Biochemist: The target is an (S)-ureidoglycine aminohydrolase cupin domain-containing protein.

Target sequence: MVKFDKKKPTQEELTKLGVKEWGTWTKEVSEFPWEYDSKETFYVLEGEAEIASEGETISFGPGDLVTCYSGLKCTWNVKKPIKKHYRFGD

Starting nanobody, numbered sequentially: QVQLVESGGGLVQPGGSLRLSCAASGFTVKHRRMYWVRQAPGKGPEWLSHMSASGSVKKYTDSVKGRFTISRDNAKNTLYLQMNSLKPDDTAVYYCVAEEYMDVDKLYWGQGTQVTVSS

This is the structural model for those sequences.
């Protein structure tokens, strides 16, 4: 079962998705638990972080488009202060 | 900036029904996990129900399961609690609470609305 995935979108893809109109979130170096009740897609602008769940880990930084699926229970580990755009659902 | 304003409380006889409303401003209710919490005189807060940001997950504590229903109207940016089969033990101040995005320690509370069930 896919819990999360990551890709490097083209500028054309970002424009079609309307990423600049999504919400914006920032976070300092930290570690915290999170549970995704619904699908979320985010695009990283600055920083570096990873998400760990049930022995799997995904790392991401600027230029990564990451999708976290509904039901994912994880730990976020922000390695460098992060800035991202985010959107819920499809 | 963020505000939550509850309404719809009042005095009701045992067995009656009330519908509480929570009008939100400064954020969109479908972007946050939302809760209903009550506090009876002399007691600590009781977390009754919550709804996920997507709206697809709804949870209830055992004391209200089957009697209370959480819902929302995204067009009105409003959360609801339908309360049926009310009992004197449901007498409390009822609060709407919103979770800050990806910050498990930060919550926004409304002012509360009084519900009194008298026998």
């Amino acid at each position: 079962m896919v819990k999360f995935d990551k890709k490097k979108p083209t500028q054309e893809e970002l424009t079609k998705l309307g990423v600049k109109e999504w919400g914006t979130w920032t976070k300092e170096v930290s570690e915290f638990p999170w549970e995704y009740d619904s699908k979320e897609t985010f695009y990283v602008l600055e920083g570096e972080a990873e998400i760990a769940s049930e022995g799997e880990t995904i790392s991401f930084g600027p230029g990564d488009l990451v999708t976290c699926y509904s039901g994912l229970k994880c730990t976020w580990n922000v390695k460098k202060p992060i800035k991202k755009h985010y959107r819920f659902g499809d | 900036q963020v505000q939550l304003v509850e309404s719809g409380g009042g005095l009701v006889q045992p067995g009656g029904s009330l519908r509480l409303s929570c009008a939100a401003s400064g954020f969109t209710v479908k972007h946050r996990r939302m809760y209903w919490v009550r506090q009876a005189p002399g007691k600590g807060p009781e977390w009754l129900s919550h709804m996920s940001a997507s709206g697809s997950v709804k949870k209830y504590t055992d004391s209200v399961k089957g009697r209370f229903t959480i819902s929302r109207d995204n067009a009105k940016n409003t959360l609801y609690l339908q309360m049926n089969s009310l009992k004197p033990d449901d007498t409390a101040v009822y609060y709407c609470v919103a979770e800050e995005y990806m910050d498990v320690d930060k919550l926004y509370w409304g002012q509360g609305t009084q519900v009194t069930v008298s026998s």

Structural biologist: All structures and binding changes here are computed predictions, not confirmed by measurement.

Biochemist: The first trial pairs Lys30Ile in the nanobody's CDR1 with Tyr101Val in CDR3. What do the old residues touch?

Structural biologist: Lys30 grazes the target's Phe88. Tyr101 lies against the target's Trp25, Glu40, Lys84, Tyr86 and Phe88, hydrogen-bonding to Glu40 and Lys84. Predicted affinity falls, and no reliable pose emerges. Losing the tyrosine is the likelier cause, though the mutations come together.

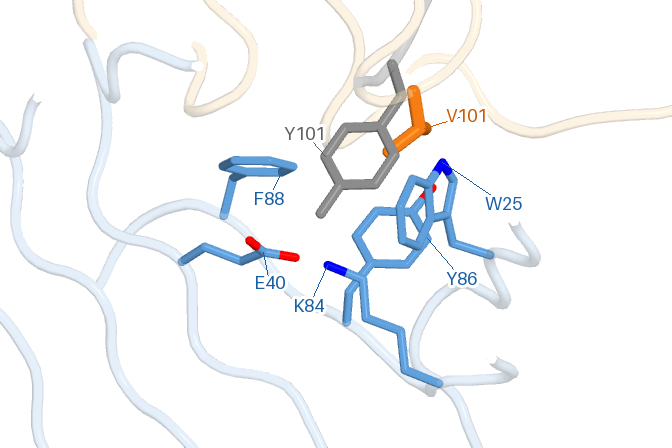
Tyr101Val, with the old side chain gray, the new one orange, and target Trp25, Glu40, Lys84, Tyr86 and Phe88 blue. The close-ups each come from a single predicted structure, whose polar contacts are dashed; the discussion ignores those that don't recur across predictions.

Biochemist: What about Arg33Glu in CDR1 with Val104Tyr in CDR3?

Structural biologist: Arg33 forms a salt bridge with the target's Asp37, and Val104 rests on its Trp34. Predicted affinity is lower, with the pose uncertain. Glutamate would plausibly repel Asp37, but the added bulk at 104 could also contribute.

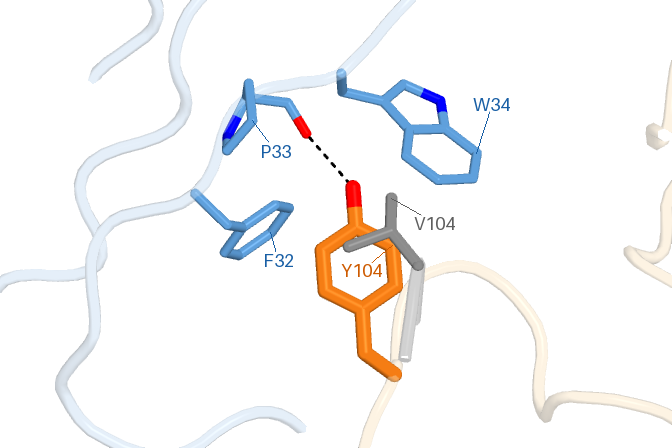
Val104Tyr beside target Phe32, Pro33 and Trp34.

Biochemist: And Tyr101Gly alone?

Structural biologist: This removes the ring and hydroxyl that engage the target from Trp25 to Phe88. Predicted affinity falls, and the nanobody cannot be placed with confidence. Glycine presumably leaves that site empty and loosens the loop.

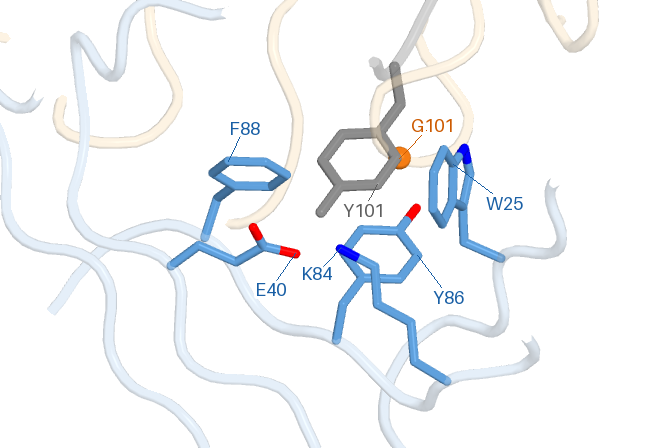
Tyr101Gly with target Trp25, Glu40, Lys84, Tyr86 and Phe88.

Biochemist: Next is Arg33Gly with Asp103Tyr.

Structural biologist: Arg33 pairs with the target's Asp37, while Asp103, in CDR3, only brushes its Trp34. The variant has lower predicted affinity and no dependable pose. The missing salt bridge is a reasonable suspect, although neither mutation is isolated.

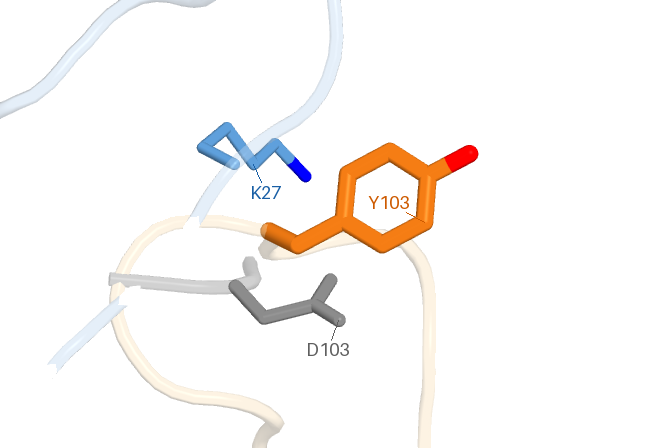
Asp103Tyr near target Lys27.

Biochemist: What does His31Asn do in CDR1?

Structural biologist: His31 leans on the target's Phe88. Predicted affinity is essentially unchanged. Asparagine makes only glancing contact with Phe88 and nearby Tyr86, suggesting that the histidine ring contributes little. The starting design remains the template, the sequence each trial builds on.

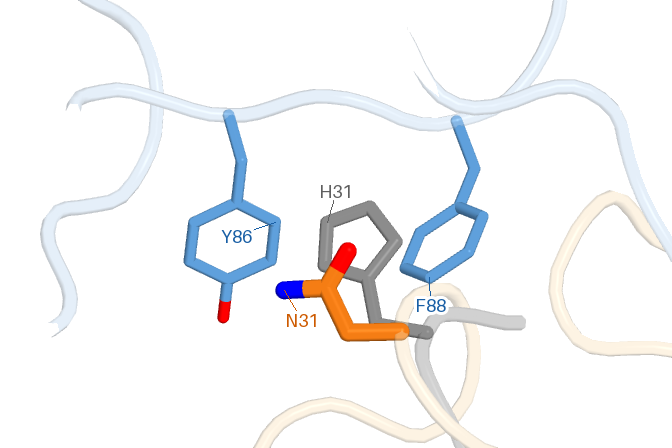
His31Asn beside target Tyr86 and Phe88.

Biochemist: How about Glu100Ser with Tyr101Arg?

Structural biologist: In CDR3, Glu100 skims the target's Trp34, and Tyr101 bonds to its Glu40 and Lys84. Predicted affinity falls, leaving the binding mode unclear. Arginine might pair with Glu40, but would also bring positive charge near Lys84. The serine's share is unknown.

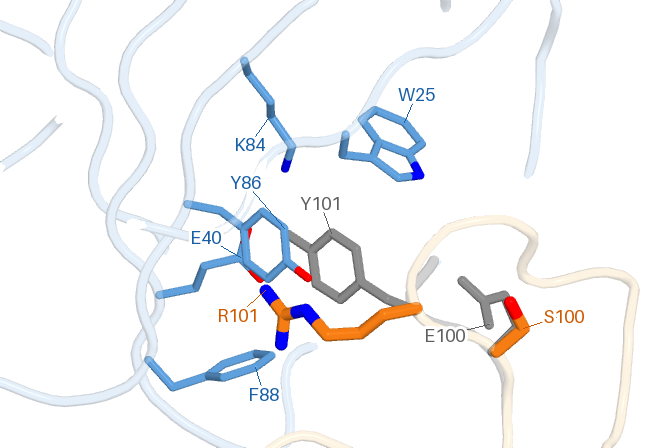
Tyr101Arg and Glu100Ser, laid onto the earlier design's pose, with target Trp25, Glu40, Lys84, Tyr86 and Phe88.

Biochemist: What happens with Met102Asn?

Structural biologist: Met102, also in CDR3, nestles among the target's Trp25, Phe32, Trp34 and Trp76. Predicted affinity is lower, and no convincing complex forms. That aromatic pocket probably suits a long, flexible, nonpolar side chain better than a short amide that needs hydrogen-bond partners.

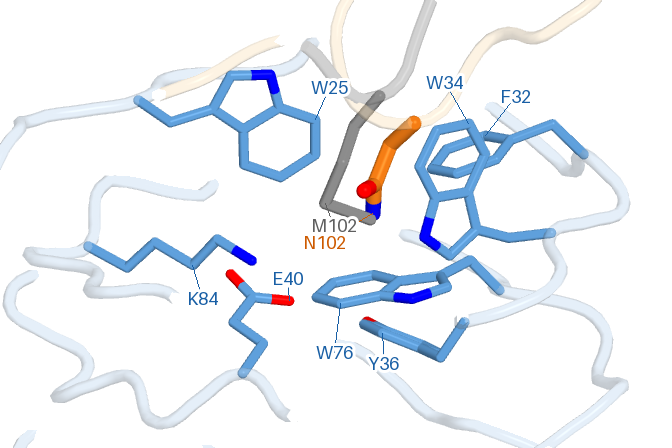
Met102Asn among target Trp25, Phe32, Trp34 and Trp76.

Biochemist: And Glu99Gln, in the same loop?

Structural biologist: Glu99 sits against the target's Trp34. Predicted affinity rises sharply, and this becomes the template. Gln99 touches the same tryptophan, so the contacts don't explain the gain. Perhaps a neutral amide is easier to bury, or better tolerated near the target's acidic Glu35 and Asp37.

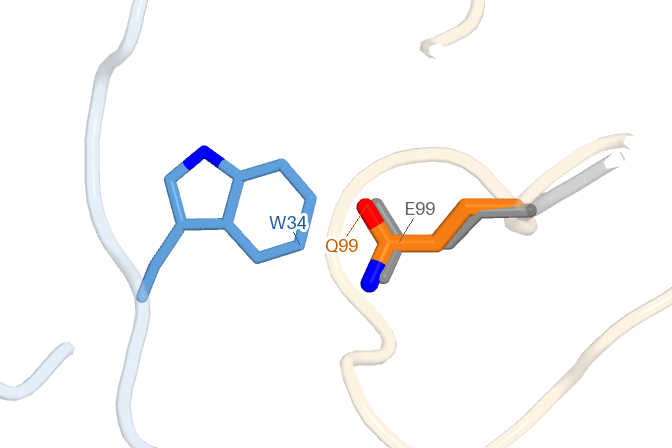
Glu99Gln against target Trp34.

Biochemist: With Gln99 in place, what does Tyr101Phe do?

Structural biologist: It keeps the ring but removes the hydroxyl, tyrosine's means of bonding to the target's Glu40 and Lys84. Predicted affinity is far lower, without a trustworthy pose. So small a chemical change suggests that those hydrogen bonds are central and aromatic packing alone is insufficient.

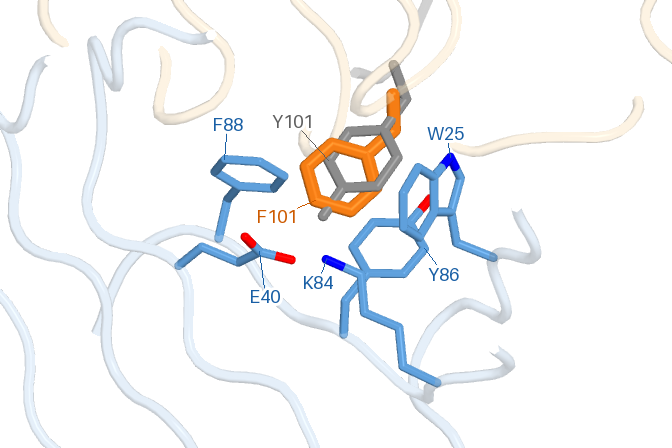
Tyr101Phe with target Trp25, Glu40, Lys84, Tyr86 and Phe88.

Biochemist: What about Tyr101Arg as a single mutation?

Structural biologist: The tyrosine again spans the target's aromatic residues and its Glu40 and Lys84. Predicted affinity falls steeply, and the placement is unresolved. Arginine has reach, but its side chain only donates hydrogen bonds, whereas a hydroxyl can donate to glutamate and accept from lysine.

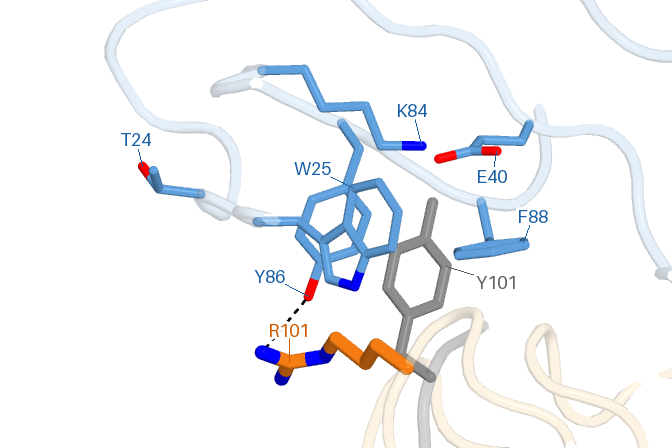
Tyr101Arg with target Thr24, Trp25, Glu40, Lys84, Tyr86 and Phe88.

Biochemist: And Tyr101Thr?

Structural biologist: Threonine offers its own hydroxyl in place of the one serving the target's Glu40 and Lys84. Predicted affinity is much lower, with no well-defined pose. It is probably too short to reach those partners, and has no ring to set against Trp25, Tyr86 and Phe88.

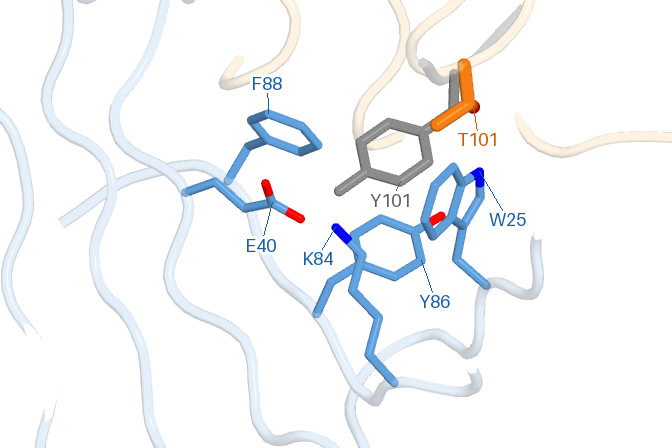
Tyr101Thr with target Trp25, Glu40, Lys84, Tyr86 and Phe88.

Biochemist: The next trial combines Arg33His and Val104Trp.

Structural biologist: In this template, Arg33 bridges to the target's Asp37, and Val104 contacts its Pro33 and Trp34. Predicted affinity falls. His33 makes no lasting contact, and Trp104 meets the target's Phe32 and Pro33 but leaves Trp34. The nanobody's Ser52 and Ser54 gain hydrogen bonds to Asp37, apparently too little to offset the losses.

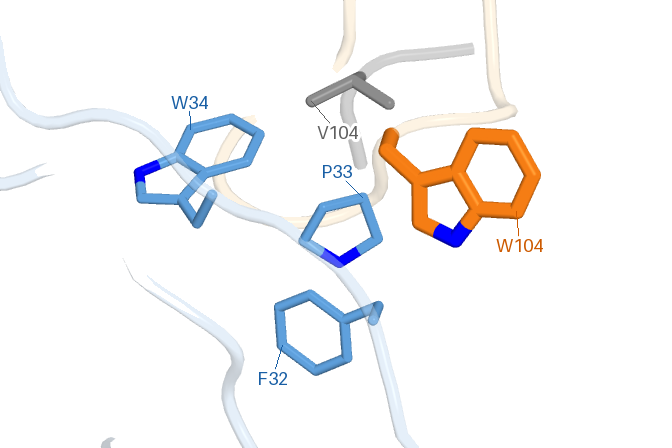
Val104Trp beside target Phe32, Pro33 and Trp34.

Biochemist: How does Ser54Thr in CDR2 fare with Met102Val?

Structural biologist: Ser54 hydrogen-bonds to the target's Ser38, including through the backbone, and Met102 fills the aromatic pocket. There is a large fall in predicted affinity, and the pose is in doubt. Valine is nonpolar but short and branched, so it may not reach into the pocket. Threonine could add to the cost.

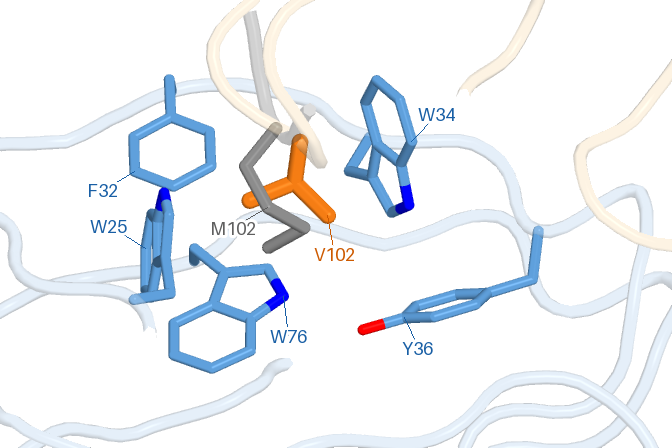
Met102Val among target Trp25, Phe32, Trp34, Tyr36 and Trp76.

Biochemist: What about His31Arg with Val104Pro?

Structural biologist: His31 now only skirts the target's Gly23, Tyr86 and Phe88, while Val104 rests on its Pro33 and Trp34. Predicted affinity is higher, and both mutations join the template. Arg31 keeps the same faint contacts, Pro104 adds the target's Phe32, and the nanobody's Arg33 gains a hydrogen bond to the backbone of target Glu35. Proline may fit this surface and stiffen CDR3, but the credit cannot be divided.

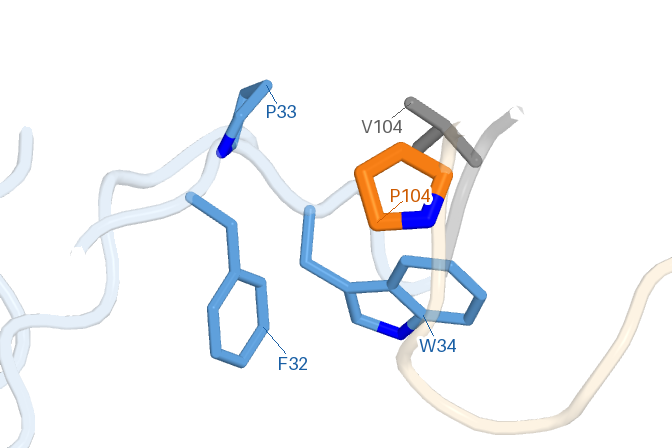
Val104Pro against target Phe32, Pro33 and Trp34.

Biochemist: Next come Ser54Gly and Met102Gly together.

Structural biologist: Ser54 bonds to the target's Ser38, and Met102 lies among its three tryptophans and Phe32. Predicted affinity falls a long way. Backbone hydrogen bonds link Gly54, Gly102 and Tyr101 to the target's Ser38, Lys27 and Trp25, respectively, and Arg31 settles against its Tyr86 and Phe88. But the pocket loses its side chain, probably the main cost, and Arg33 loses its Glu35 bond and its packing against Asp37.

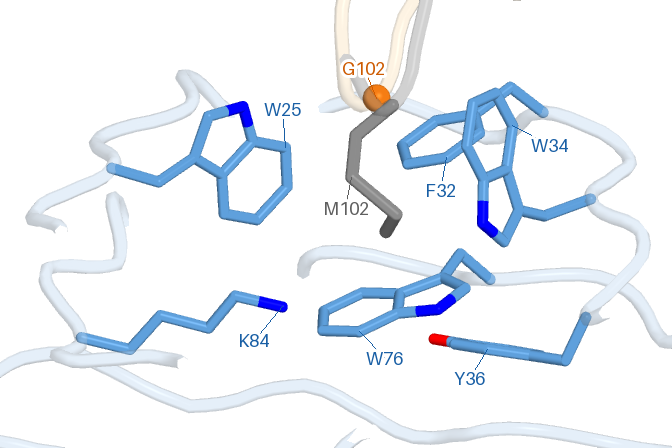
Met102Gly among target Trp25, Phe32, Trp34 and Trp76.

Biochemist: And Ser54Thr with Gly55Leu, both in CDR2?

Structural biologist: Ser54 has its bond to the target's Ser38, while Gly55 has no consistent partner. Predicted affinity is lower. Thr54 trades that bond for contact with the target's Phe88, which Arg31 also presses against, and Leu55 finds no partner. The bulkier pair may strain a turn that prefers small residues.

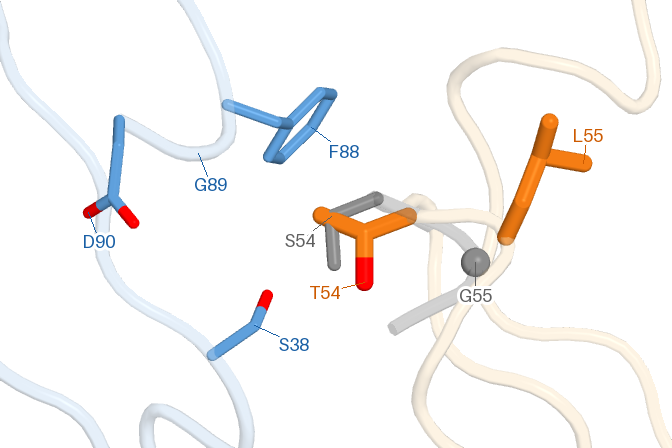
Ser54Thr and Gly55Leu near target Ser38, Phe88, Gly89 and Asp90.

Biochemist: What about Ser54Gly with Lys106Gly?

Structural biologist: Ser54 again bonds to the target's Ser38, and Lys106, in CDR3, makes no regular contact. Predicted affinity rises, so both enter the template. Gly54 just reaches the target's Phe88, Gly106 stays clear, and the nanobody's His50 gains a hydrogen bond to target Asp37. Extra flexibility may let the loops settle, though neither mutation is isolated. This also points to Met102Gly as the problem in the earlier glycine pair.

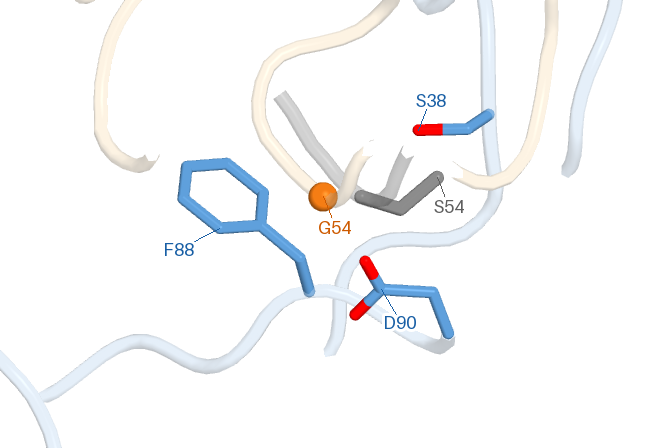
Ser54Gly near target Ser38, Phe88 and Asp90.

Biochemist: How about Arg31His with Pro104Arg?

Structural biologist: Arg31 lightly contacts the target's Gly23, Tyr86 and Phe88, and Pro104 covers its Phe32, Pro33 and Trp34. Predicted affinity falls. His31 bonds to Tyr86, and the nanobody's Ser52 engages Asp37 and Ser38, but Arg104 retains only Pro33. The nanobody also loses Arg33's bond to Glu35, His50's bond to Asp37 and Val57's contact with Ser38. A long, charged side chain probably suits this nonpolar patch less well than proline.

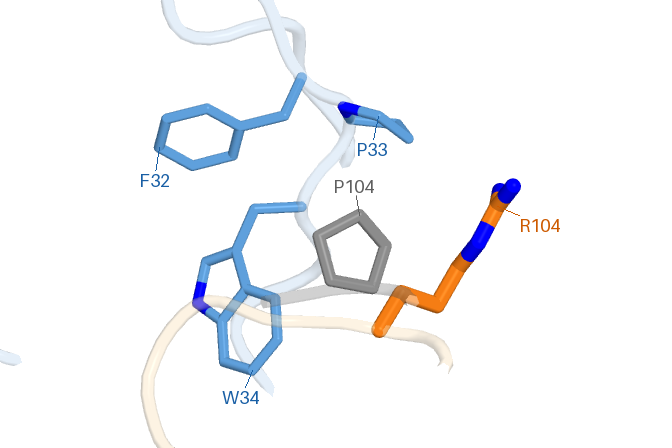
Pro104Arg beside target Phe32, Pro33 and Trp34.

Biochemist: Which design is best overall?

Structural biologist: The template carrying His31Arg, Ser54Gly, Glu99Gln, Val104Pro and Lys106Gly. Its predicted affinity is far higher than the starting design's, and its interface is modelled with confidence.

Final sequence: QVQLVESGGGLVQPGGSLRLSCAASGFTVKRRRMYWVRQAPGKGPEWLSHMSAGGSVKKYTDSVKGRFTISRDNAKNTLYLQMNSLKPDDTAVYYCVAQEYMDPDGLYWGQGTQVTVSS

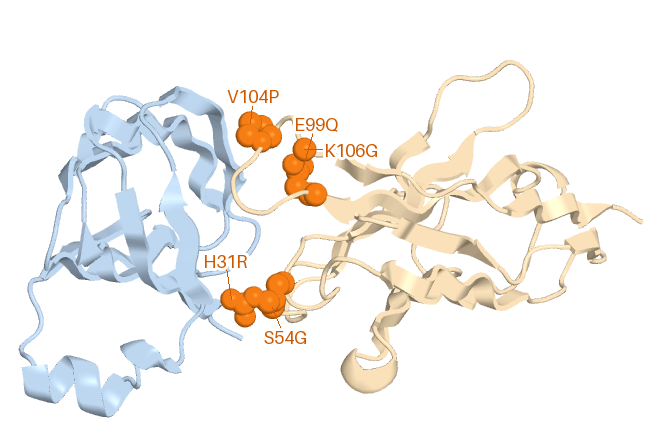
The final complex, with the target pale blue, the nanobody pale orange and the side chains that differ from the start as orange spheres.

Biochemist: So what does this target want from a binder?

Structural biologist: The predictions favor two CDR3 anchors: tyrosine at 101, whose ring meets the target's Trp25, Tyr86 and Phe88 while its hydroxyl engages Glu40 and Lys84, and methionine at 102, in the pocket of Trp25, Phe32, Trp34 and Trp76. Neutral glutamine at 99, against the target's Trp34, gives the clearest single gain.

On evidence from paired mutations, they also favor compact proline at 104, over the target's Phe32, Pro33 and Trp34, arginine at 33 for its Asp37 and Glu35 backbone, and glycines at 54 and 106. The nanobody's His50, Ala53 and Val57 add contacts with Asp37, Phe88 and Ser38, respectively, while position 31 seems tolerant.

The predictions argue against replacing Tyr101, even with phenylalanine, against short or polar residues at 102, and against negative charge at 99. More tentatively, they disfavor losing Arg33 or adding bulk at 104 or at 54 and 55.